The target is the Peptidase M15A C-terminal domain-containing protein from Fusobacterium.

Target sequence: MKISKYFDEKETIVSATGERLKIKNIPSRDEKDNILYTASRMDLIREYLGIPLIVLSWFRSEELNTAVKGSKTSAHRFGLAVDVYSTKMSSKKIYDKIIEAQVKGIIQFDQLIYYPKQNFVHIGFKLNKDQERKKYWING

Starting nanobody, numbered sequentially along its chain: QLQLVESGGGLVQAGGSMRLSCAASGSLSGYFVGWHRQAPGKQRELVAAIIVDIIHYDDSVKGRFTISRDNTKNTVYLQMNSLKVEDTAVYYCARLDTGPNPSSYWGQGTQVTVSS

Predicted structure:
């Protein structure tokens, strides 16, 4: 089921770790609202990039987040972050183009992290856009 | 320490077929598993991936390449049909994880050469 122009509900709960450890990854109603908000933000990024994005991780339930030793305040915990890559654009280029779009005022984010060893990009948001830090860095 | 070993590469004529294998020393179930390739003078690019129950292909290989996994043998495969000279590259297998302590394991690569 599509939840936005470019994203399906199934992508929002995908978890390789959850499958491996047999941990359920089910958002609450409020967390689902956050996921829908994030999907609308990600639609703009997807349109700017002009290439399909593959979702590796999005929502993490409390149990799943604990199992991966994630921070209690991780944006993934609340459905406000997405990890992506693409078969059509390198993760480094995705990272660079998202920074370009933010500088141009076309999109905004709270956190943007490129993981070169794992070949993916993490994008985090806040519900209040005025509080978004616009921080970006390369991990590793 | 997980090891990934690719095999099955070699020389093949255009239009031909080849099957690559990636044998892992540990489980591939519940991870992001995929094939990348790097042609001379080009950046490494993702070719195909299995992500939980979703399979993704680069458009240039759709309909010609098929990725599959045998969890009982800890092996992932890439069946390559209708090969083109442009498919010539070193093919790498990878197992990736994204969590807060993300991991990555790469094989050493296997050469695929497609001649006309």
């Amino acid at each position: 089921m599509k939840i936005s122009k470019y994203f399906d509900e199934k992508e929002t709960i995908v978890s390789a770790t959850g499958e491996r450890l047999k941990i359920k990854n089910i958002p609450s109603r409020d967390e689902k609202d956050n996921i829908l908000y994030t999907a609308s933000r990600m639609d703009l990024i997807r349109e700017y990039l002009g290439i399909p994005l593959i979702v590796l991780s999005w929502f993490r339930s409390e149990e799943l987040n604990t199992a991966v030793k994630g921070s209690k305040t991780s944006a993934h915990r609340f459905g406000l972050a997405v990890d992506v890559y693409s078969t059509k654009m390198s993760s480094k280029k995705i990272y660079d183009k998202i920074i370009e779009a933010q500088v141009k005022g076309i999109i905004q984010f709270d956190q943007l992290i490129y993981y070169p060893k794992q070949n993916f990009v993490h994008i985090g948001f806040k519900l209040n856009k005025d509080q978004e830090r616009k921080k970006y860095w390369i991990n590793g | 320490q997980l090891q990934l070993v690719e095999s099955g590469g070699g020389l093949v004529q255009a239009g031909g077929s080849m099957r690559l294998s990636c044998a892992a020393s540990g489980s591939l179930s519940g991870y992001f598993v995929g094939w990348h390739r790097q042609a001379p003078g080009k950046q490494r690019e993702l070719v195909a991936a299995i992500i939980v129950d979703i399979i993704h292909y680069d458009d240039s290989v759709k309909g010609r390449f098929t990725i599959s996994r045998d969890n009982t043998k800890n092996t992932v495969y890439l069946q390559m049909n209708s090969l083109k000279v442009e498919d010539t590259a070193v093919y790498y297998c990878a197992r990736l994880d994204t969590g807060p302590n993300p991991s990555s394991y790469w094989g050493q690569g296997t050469q695929v050469t497609v001649s006309s």

Every structure and every effect on binding described here is computed, not measured.

In the nanobody's CDR3 loop, Thr98 rests against target Leu56 and Phe120, and Pro100 against target Val68 and Gly70. What happens when Thr98Gly and Pro100Tyr are made together?

Prediction: The mutant is disfavored by the calculation, so the starting design remains the template for further changes. No reliable binding pose emerges. Glycine may give up packing and tyrosine may crowd the loop, but their effects cannot be separated.

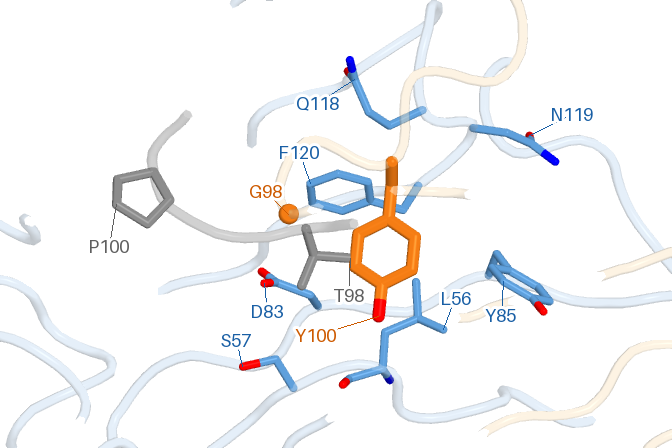
Thr98Gly and Pro100Tyr, overlaid on the template's pose near target Leu56, Tyr85 and Phe120, with old side chains gray, new ones orange and target residues blue. Only one of the repeated predictions is pictured each time, with dashes for its possible hydrogen bonds; the discussion ignores those that don't recur across predictions.

Ile51 in CDR2 touches target Leu56 and Tyr85, while Thr98 touches target Leu56 and Phe120. How does Ile51Val with Thr98Val fare?

Prediction: Predicted affinity increases greatly, and this mutant becomes the template. Val51 keeps only target Leu56, Val98 keeps both partners, and binder Pro102 gains target Phe120. Replacing threonine's hydroxyl with a methyl plausibly suits this hydrophobic patch, though this mutant alone cannot assign the credit.

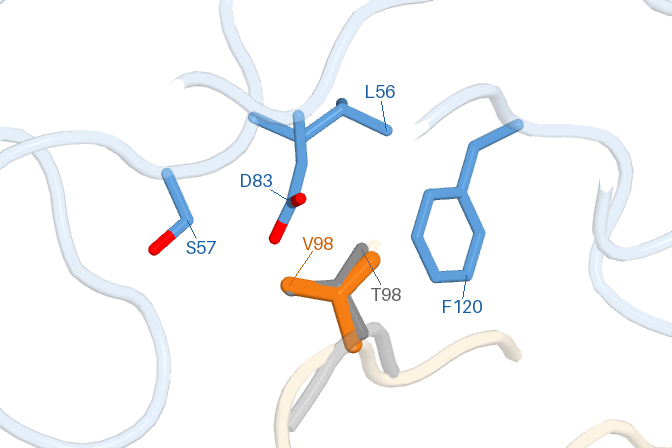
Thr98Val beside target Leu56, Ser57, Asp83 and Phe120.

Binder Pro100 lies against target Val68 and Gly70. What does Pro100Val do?

Prediction: The calculation strongly disfavors it and cannot place the nanobody with confidence. Valine is also small and nonpolar, so the loss may reflect the backbone restraint that proline's ring supplies.

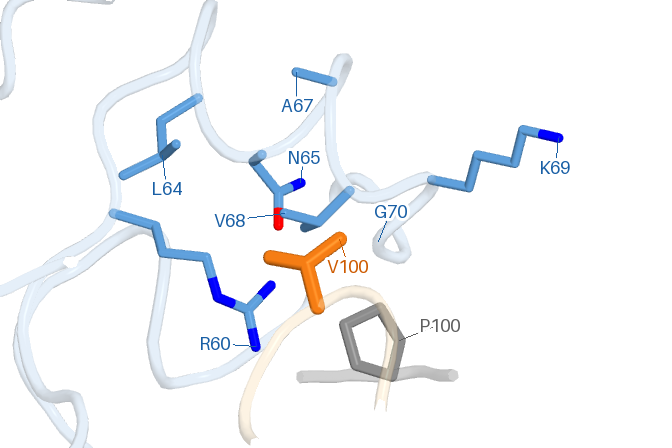
Pro100Val, overlaid on the template's pose near target Val68, Lys69 and Gly70.

Ser104 in CDR3 hydrogen-bonds to the backbone of target Lys117 and touches target Gln118. What follows from Ser104Asn?

Prediction: Predicted affinity decreases sharply, leaving no dependable pose. Asparagine can form hydrogen bonds too, but its longer side chain may not fit so near the target's backbone.

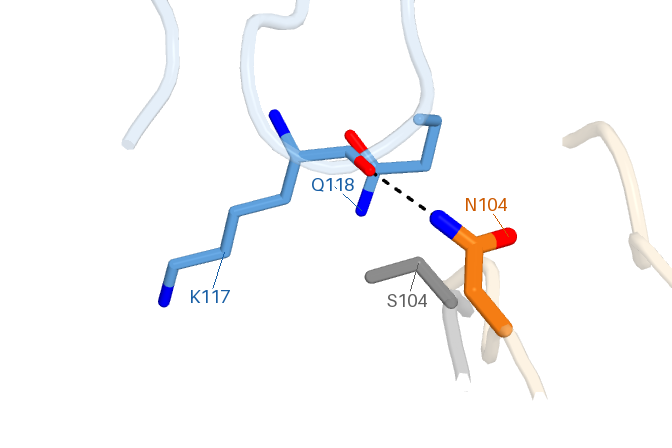
Ser104Asn beside target Lys117 and Gln118.

What if the same serine, next to target Lys117 and Gln118, undergoes Ser104Thr?

Prediction: This mutant is also strongly disfavored, and its placement is uncertain. The hydroxyl survives, which suggests that even an added methyl crowds the site or misdirects the hydrogen bond.

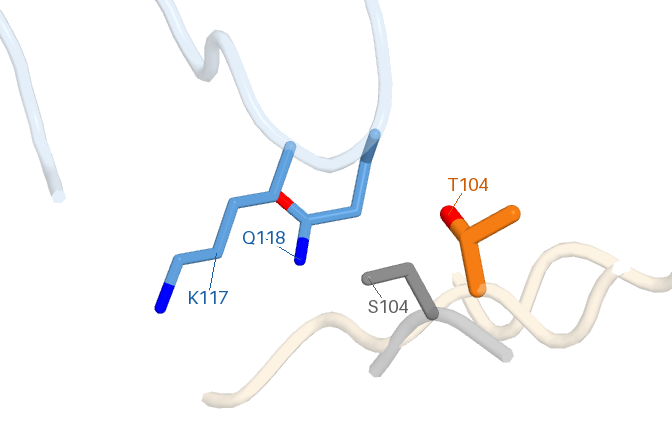
Ser104Thr beside target Lys117 and Gln118.

Leu96 in CDR3 contacts target Gln118. What is the effect of Leu96Ile?

Prediction: The change is favored by the calculation and joins the template. Ile96 still contacts target Gln118, so the contacts do not explain the gain. Branching nearer the backbone might steady the base of the loop.

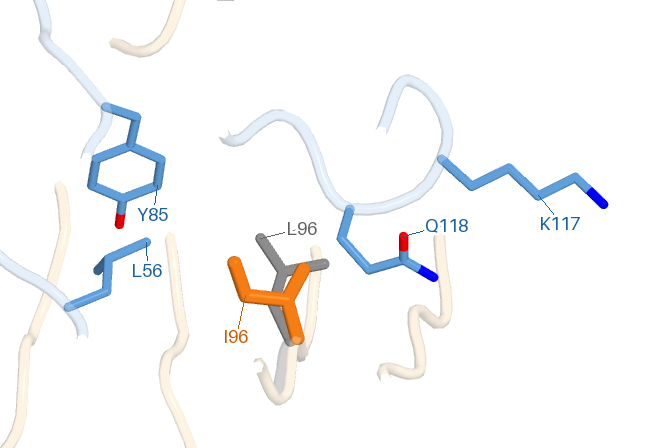
Leu96Ile among target Leu56, Tyr85, Lys117 and Gln118.

In the template's CDR2, Val52 meets target Val14, Ala16 and Glu19, and Asp58 meets target Thr87. How do Val52Tyr and Asp58His perform together?

Prediction: There is a large decrease in predicted affinity, with no trustworthy model of the complex. Tyrosine may be too bulky for valine's place, or histidine may be a poor substitute for the small, acidic aspartate.

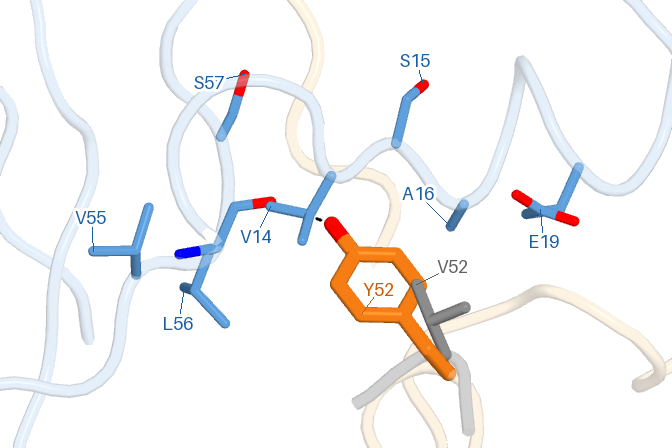
Val52Tyr near target Val14, Ala16 and Glu19.

Ser29 in CDR1 only grazes target Arg20, and Asp58 sits against target Thr87. What comes of Ser29Tyr with Asp58Thr?

Prediction: The pair is strongly disfavored. Tyr29 packs against and hydrogen-bonds to target Glu19, Thr58 bonds to the backbone of target Thr87, and binder Tyr31 bonds to target Arg20. However, binder Gly30 and Trp106 lose their hydrogen bonds to target Arg20 and Lys117, respectively, and binder Phe32 trades target Ala16 for Tyr85. The new bonds may not repay this rearrangement, and neither change can be blamed alone.

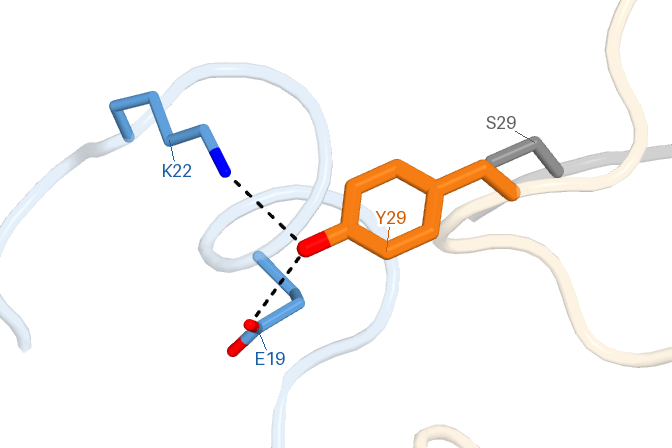
Ser29Tyr near target Glu19 and Lys22.

Binder Val51 leans on target Leu56. How does the calculation treat Val51Gly?

Prediction: Predicted affinity decreases steeply, and the pose is unresolved. Removing the side chain probably uncovers the target's leucine and loosens CDR2.

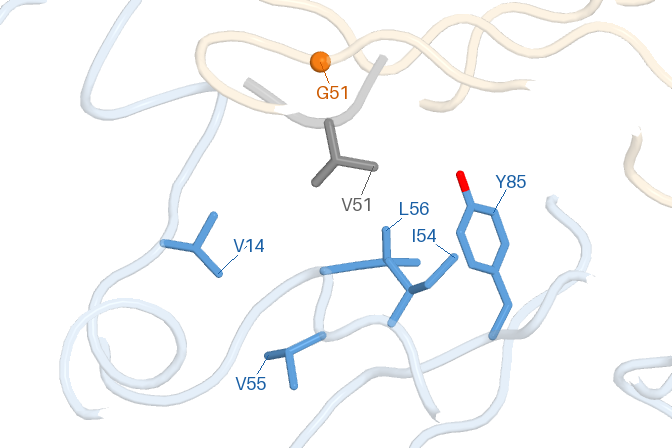
Val51Gly, overlaid on the template's pose near target Ile54, Leu56 and Tyr85.

Binder Ser104 bonds to the backbone of target Lys117 and lies along target Gln118. What does Ser104Leu bring?

Prediction: The calculation strongly disfavors it. Leu104 still touches target Gln118 but cannot make the hydrogen bond. Binder Gly30, Phe32 and Val51 lose target Arg20, Ala16 and Leu56, respectively, while binder Phe32 and Ile54 pick up target Tyr85 and Val14. Together with asparagine and threonine, leucine suggests that this site needs both serine's hydroxyl and its small size.

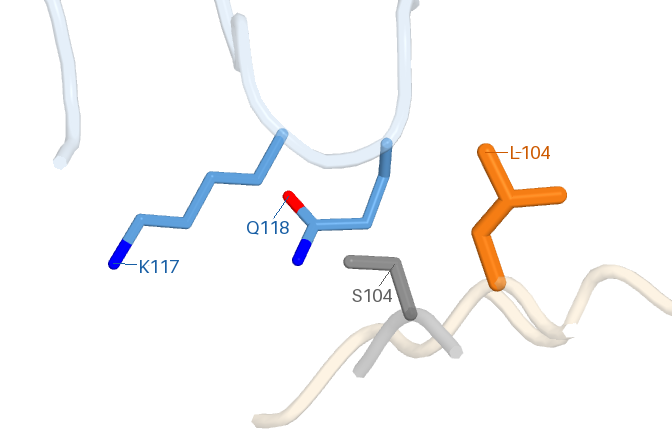
Ser104Leu beside target Lys117 and Gln118.

Pro100Met puts a long, flexible side chain where the binder's proline meets target Val68 and Gly70. What is the result?

Prediction: Predicted affinity decreases greatly, and no convincing pose is found. As with valine, hydrophobic character seems unable to replace the shape and rigidity of the ring.

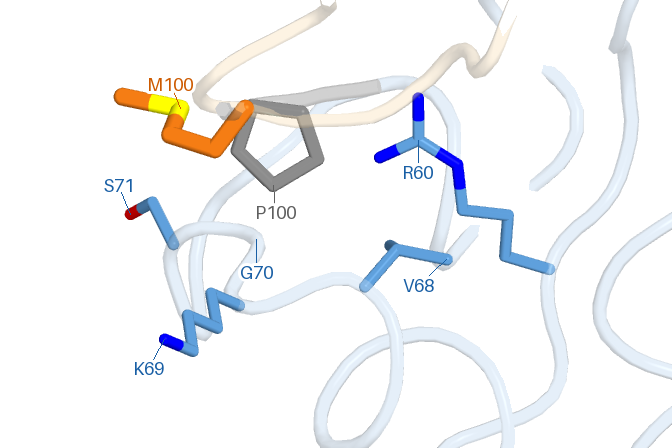
Pro100Met near target Arg60, Val68 and Gly70.

Gly30 in CDR1 makes a backbone hydrogen bond with target Arg20. How does Gly30Trp fare?

Prediction: Predicted affinity increases, and Trp30 enters the template. It lies against target Glu19 and Arg20, where its broad ring probably covers the nonpolar stretches of these helix side chains. Binder Tyr31 and Asp58 gain hydrogen bonds to target Arg20 and Thr87, respectively, and Ile96 reaches target Tyr85, although binder Asp97 loses its salt bridge to target Arg20.

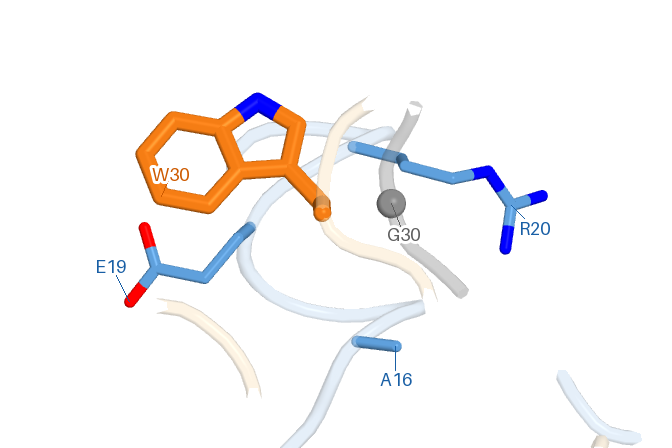
Gly30Trp beside target Ala16, Glu19 and Arg20.

Pro102 in CDR3 nestles among target Tyr115, Gln118 and Phe120, with a backbone hydrogen bond to that glutamine. What does Pro102Thr do?

Prediction: The mutant is strongly disfavored, with a pose too uncertain to interpret. Proline likely both fits the aromatic rings and holds the backbone in place, roles that a polar, more flexible threonine would fill poorly.

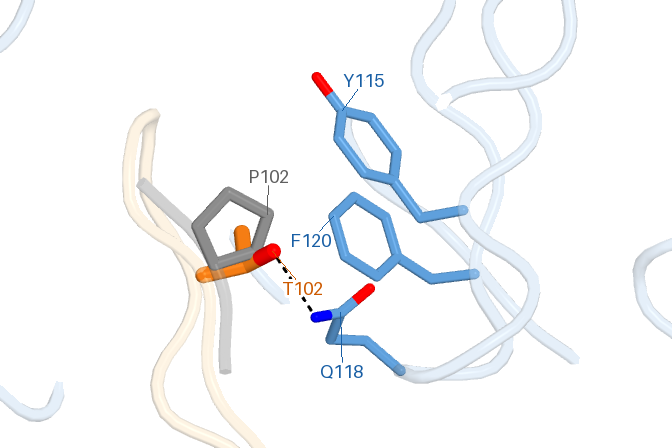
Pro102Thr among target Tyr115, Gln118 and Phe120.

Binder Trp30 covers target Glu19 and Arg20. What happens with Trp30Lys?

Prediction: Predicted affinity decreases, so tryptophan stays. Lys30 touches both residues and makes a backbone hydrogen bond with the arginine. Binder Asp59 gains a salt bridge to target Lys88, and Val52 shifts from target Val14 to Ala16. A slender cation may cover the helix less well than a flat ring, and may be repelled by the arginine.

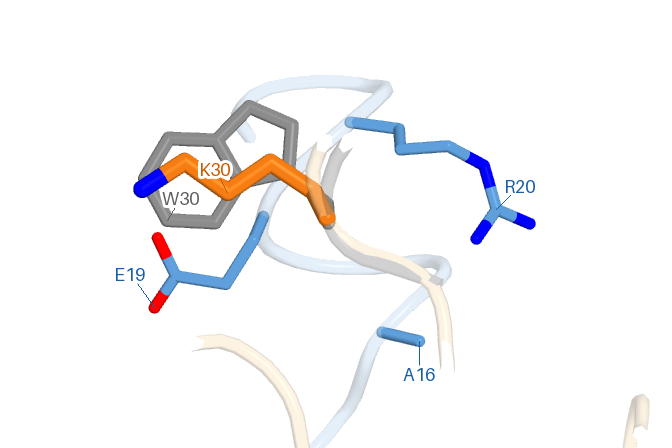
Trp30Lys beside target Ala16, Glu19 and Arg20.

Binder Val51 contacts target Leu56. What is the effect of Val51Ile, which restores the starting residue?

Prediction: Predicted affinity is essentially unchanged, and the template keeps valine. Ile51 reaches target Ile54 and Tyr85 as well as Leu56, and binder Phe32 and Val52 add target Val14 and Ala16, respectively, without evident benefit. This suggests that Thr98Val drove the gain it earlier shared with Ile51Val.

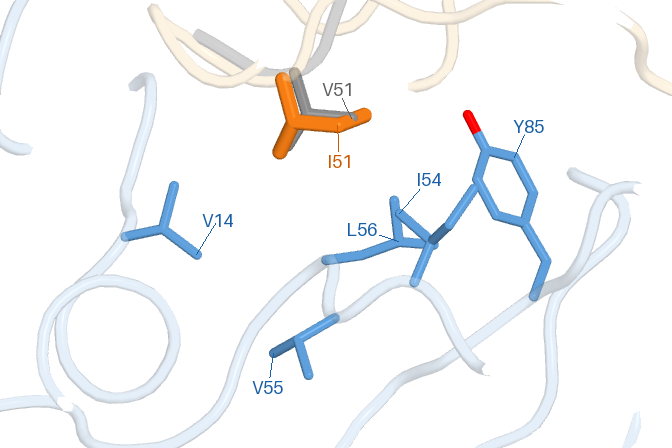
Val51Ile near target Ile54, Leu56 and Tyr85.

Binder Trp30 rests on target Glu19 and Arg20, and Val98 on target Leu56 and Phe120. How does Trp30Gly with Val98Ser turn out?

Prediction: The calculation strongly disfavors the pair and settles on no reliable pose. Glycine undoes a favored change, and serine puts a small polar group against a hydrophobic patch. Both may contribute, in unknown shares.

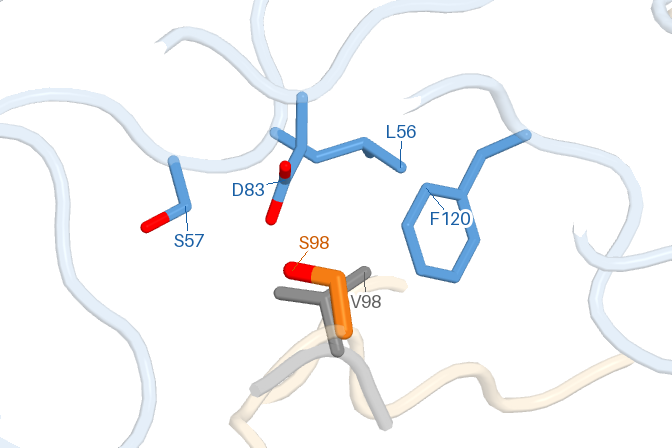
Val98Ser beside target Leu56, Ser57, Asp83 and Phe120.

The best design overall carries Gly30Trp, Ile51Val, Leu96Ile and Thr98Val. Its predicted affinity is far above that of the start, and its interface is modelled with confidence.

Final sequence: QLQLVESGGGLVQAGGSMRLSCAASGSLSWYFVGWHRQAPGKQRELVAAIVVDIIHYDDSVKGRFTISRDNTKNTVYLQMNSLKVEDTAVYYCARIDVGPNPSSYWGQGTQVTVSS

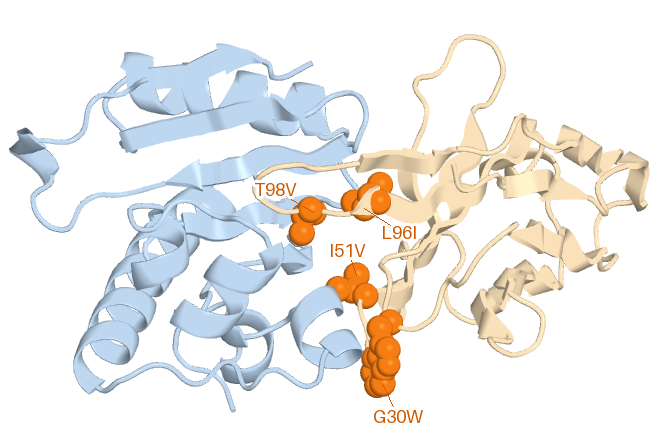
The final complex, with the target pale blue, the nanobody pale orange and the side chains that differ from the start as orange spheres.

Against this target, the predictions favor a binder that covers target Leu56 and Phe120 with compact hydrophobic side chains: valine at binder position 98 and valine or isoleucine at 51. They prefer isoleucine to leucine at 96, beside target Tyr85 and Gln118, and tryptophan to glycine or lysine at 30, over target Glu19 and Arg20. In CDR3 they favor keeping Pro100 against target Val68 and Gly70, Pro102 against target Tyr115 and Phe120, and the small Ser104 bonded to the backbone of target Lys117.

The changes to avoid, by the same predictions, are replacing either proline, enlarging Ser104 or removing the side chain at 51. Glycine or serine at 98, tyrosine at 29 or 52, and histidine or threonine at 58 appear only in disfavored pairs, so the case against each is less certain.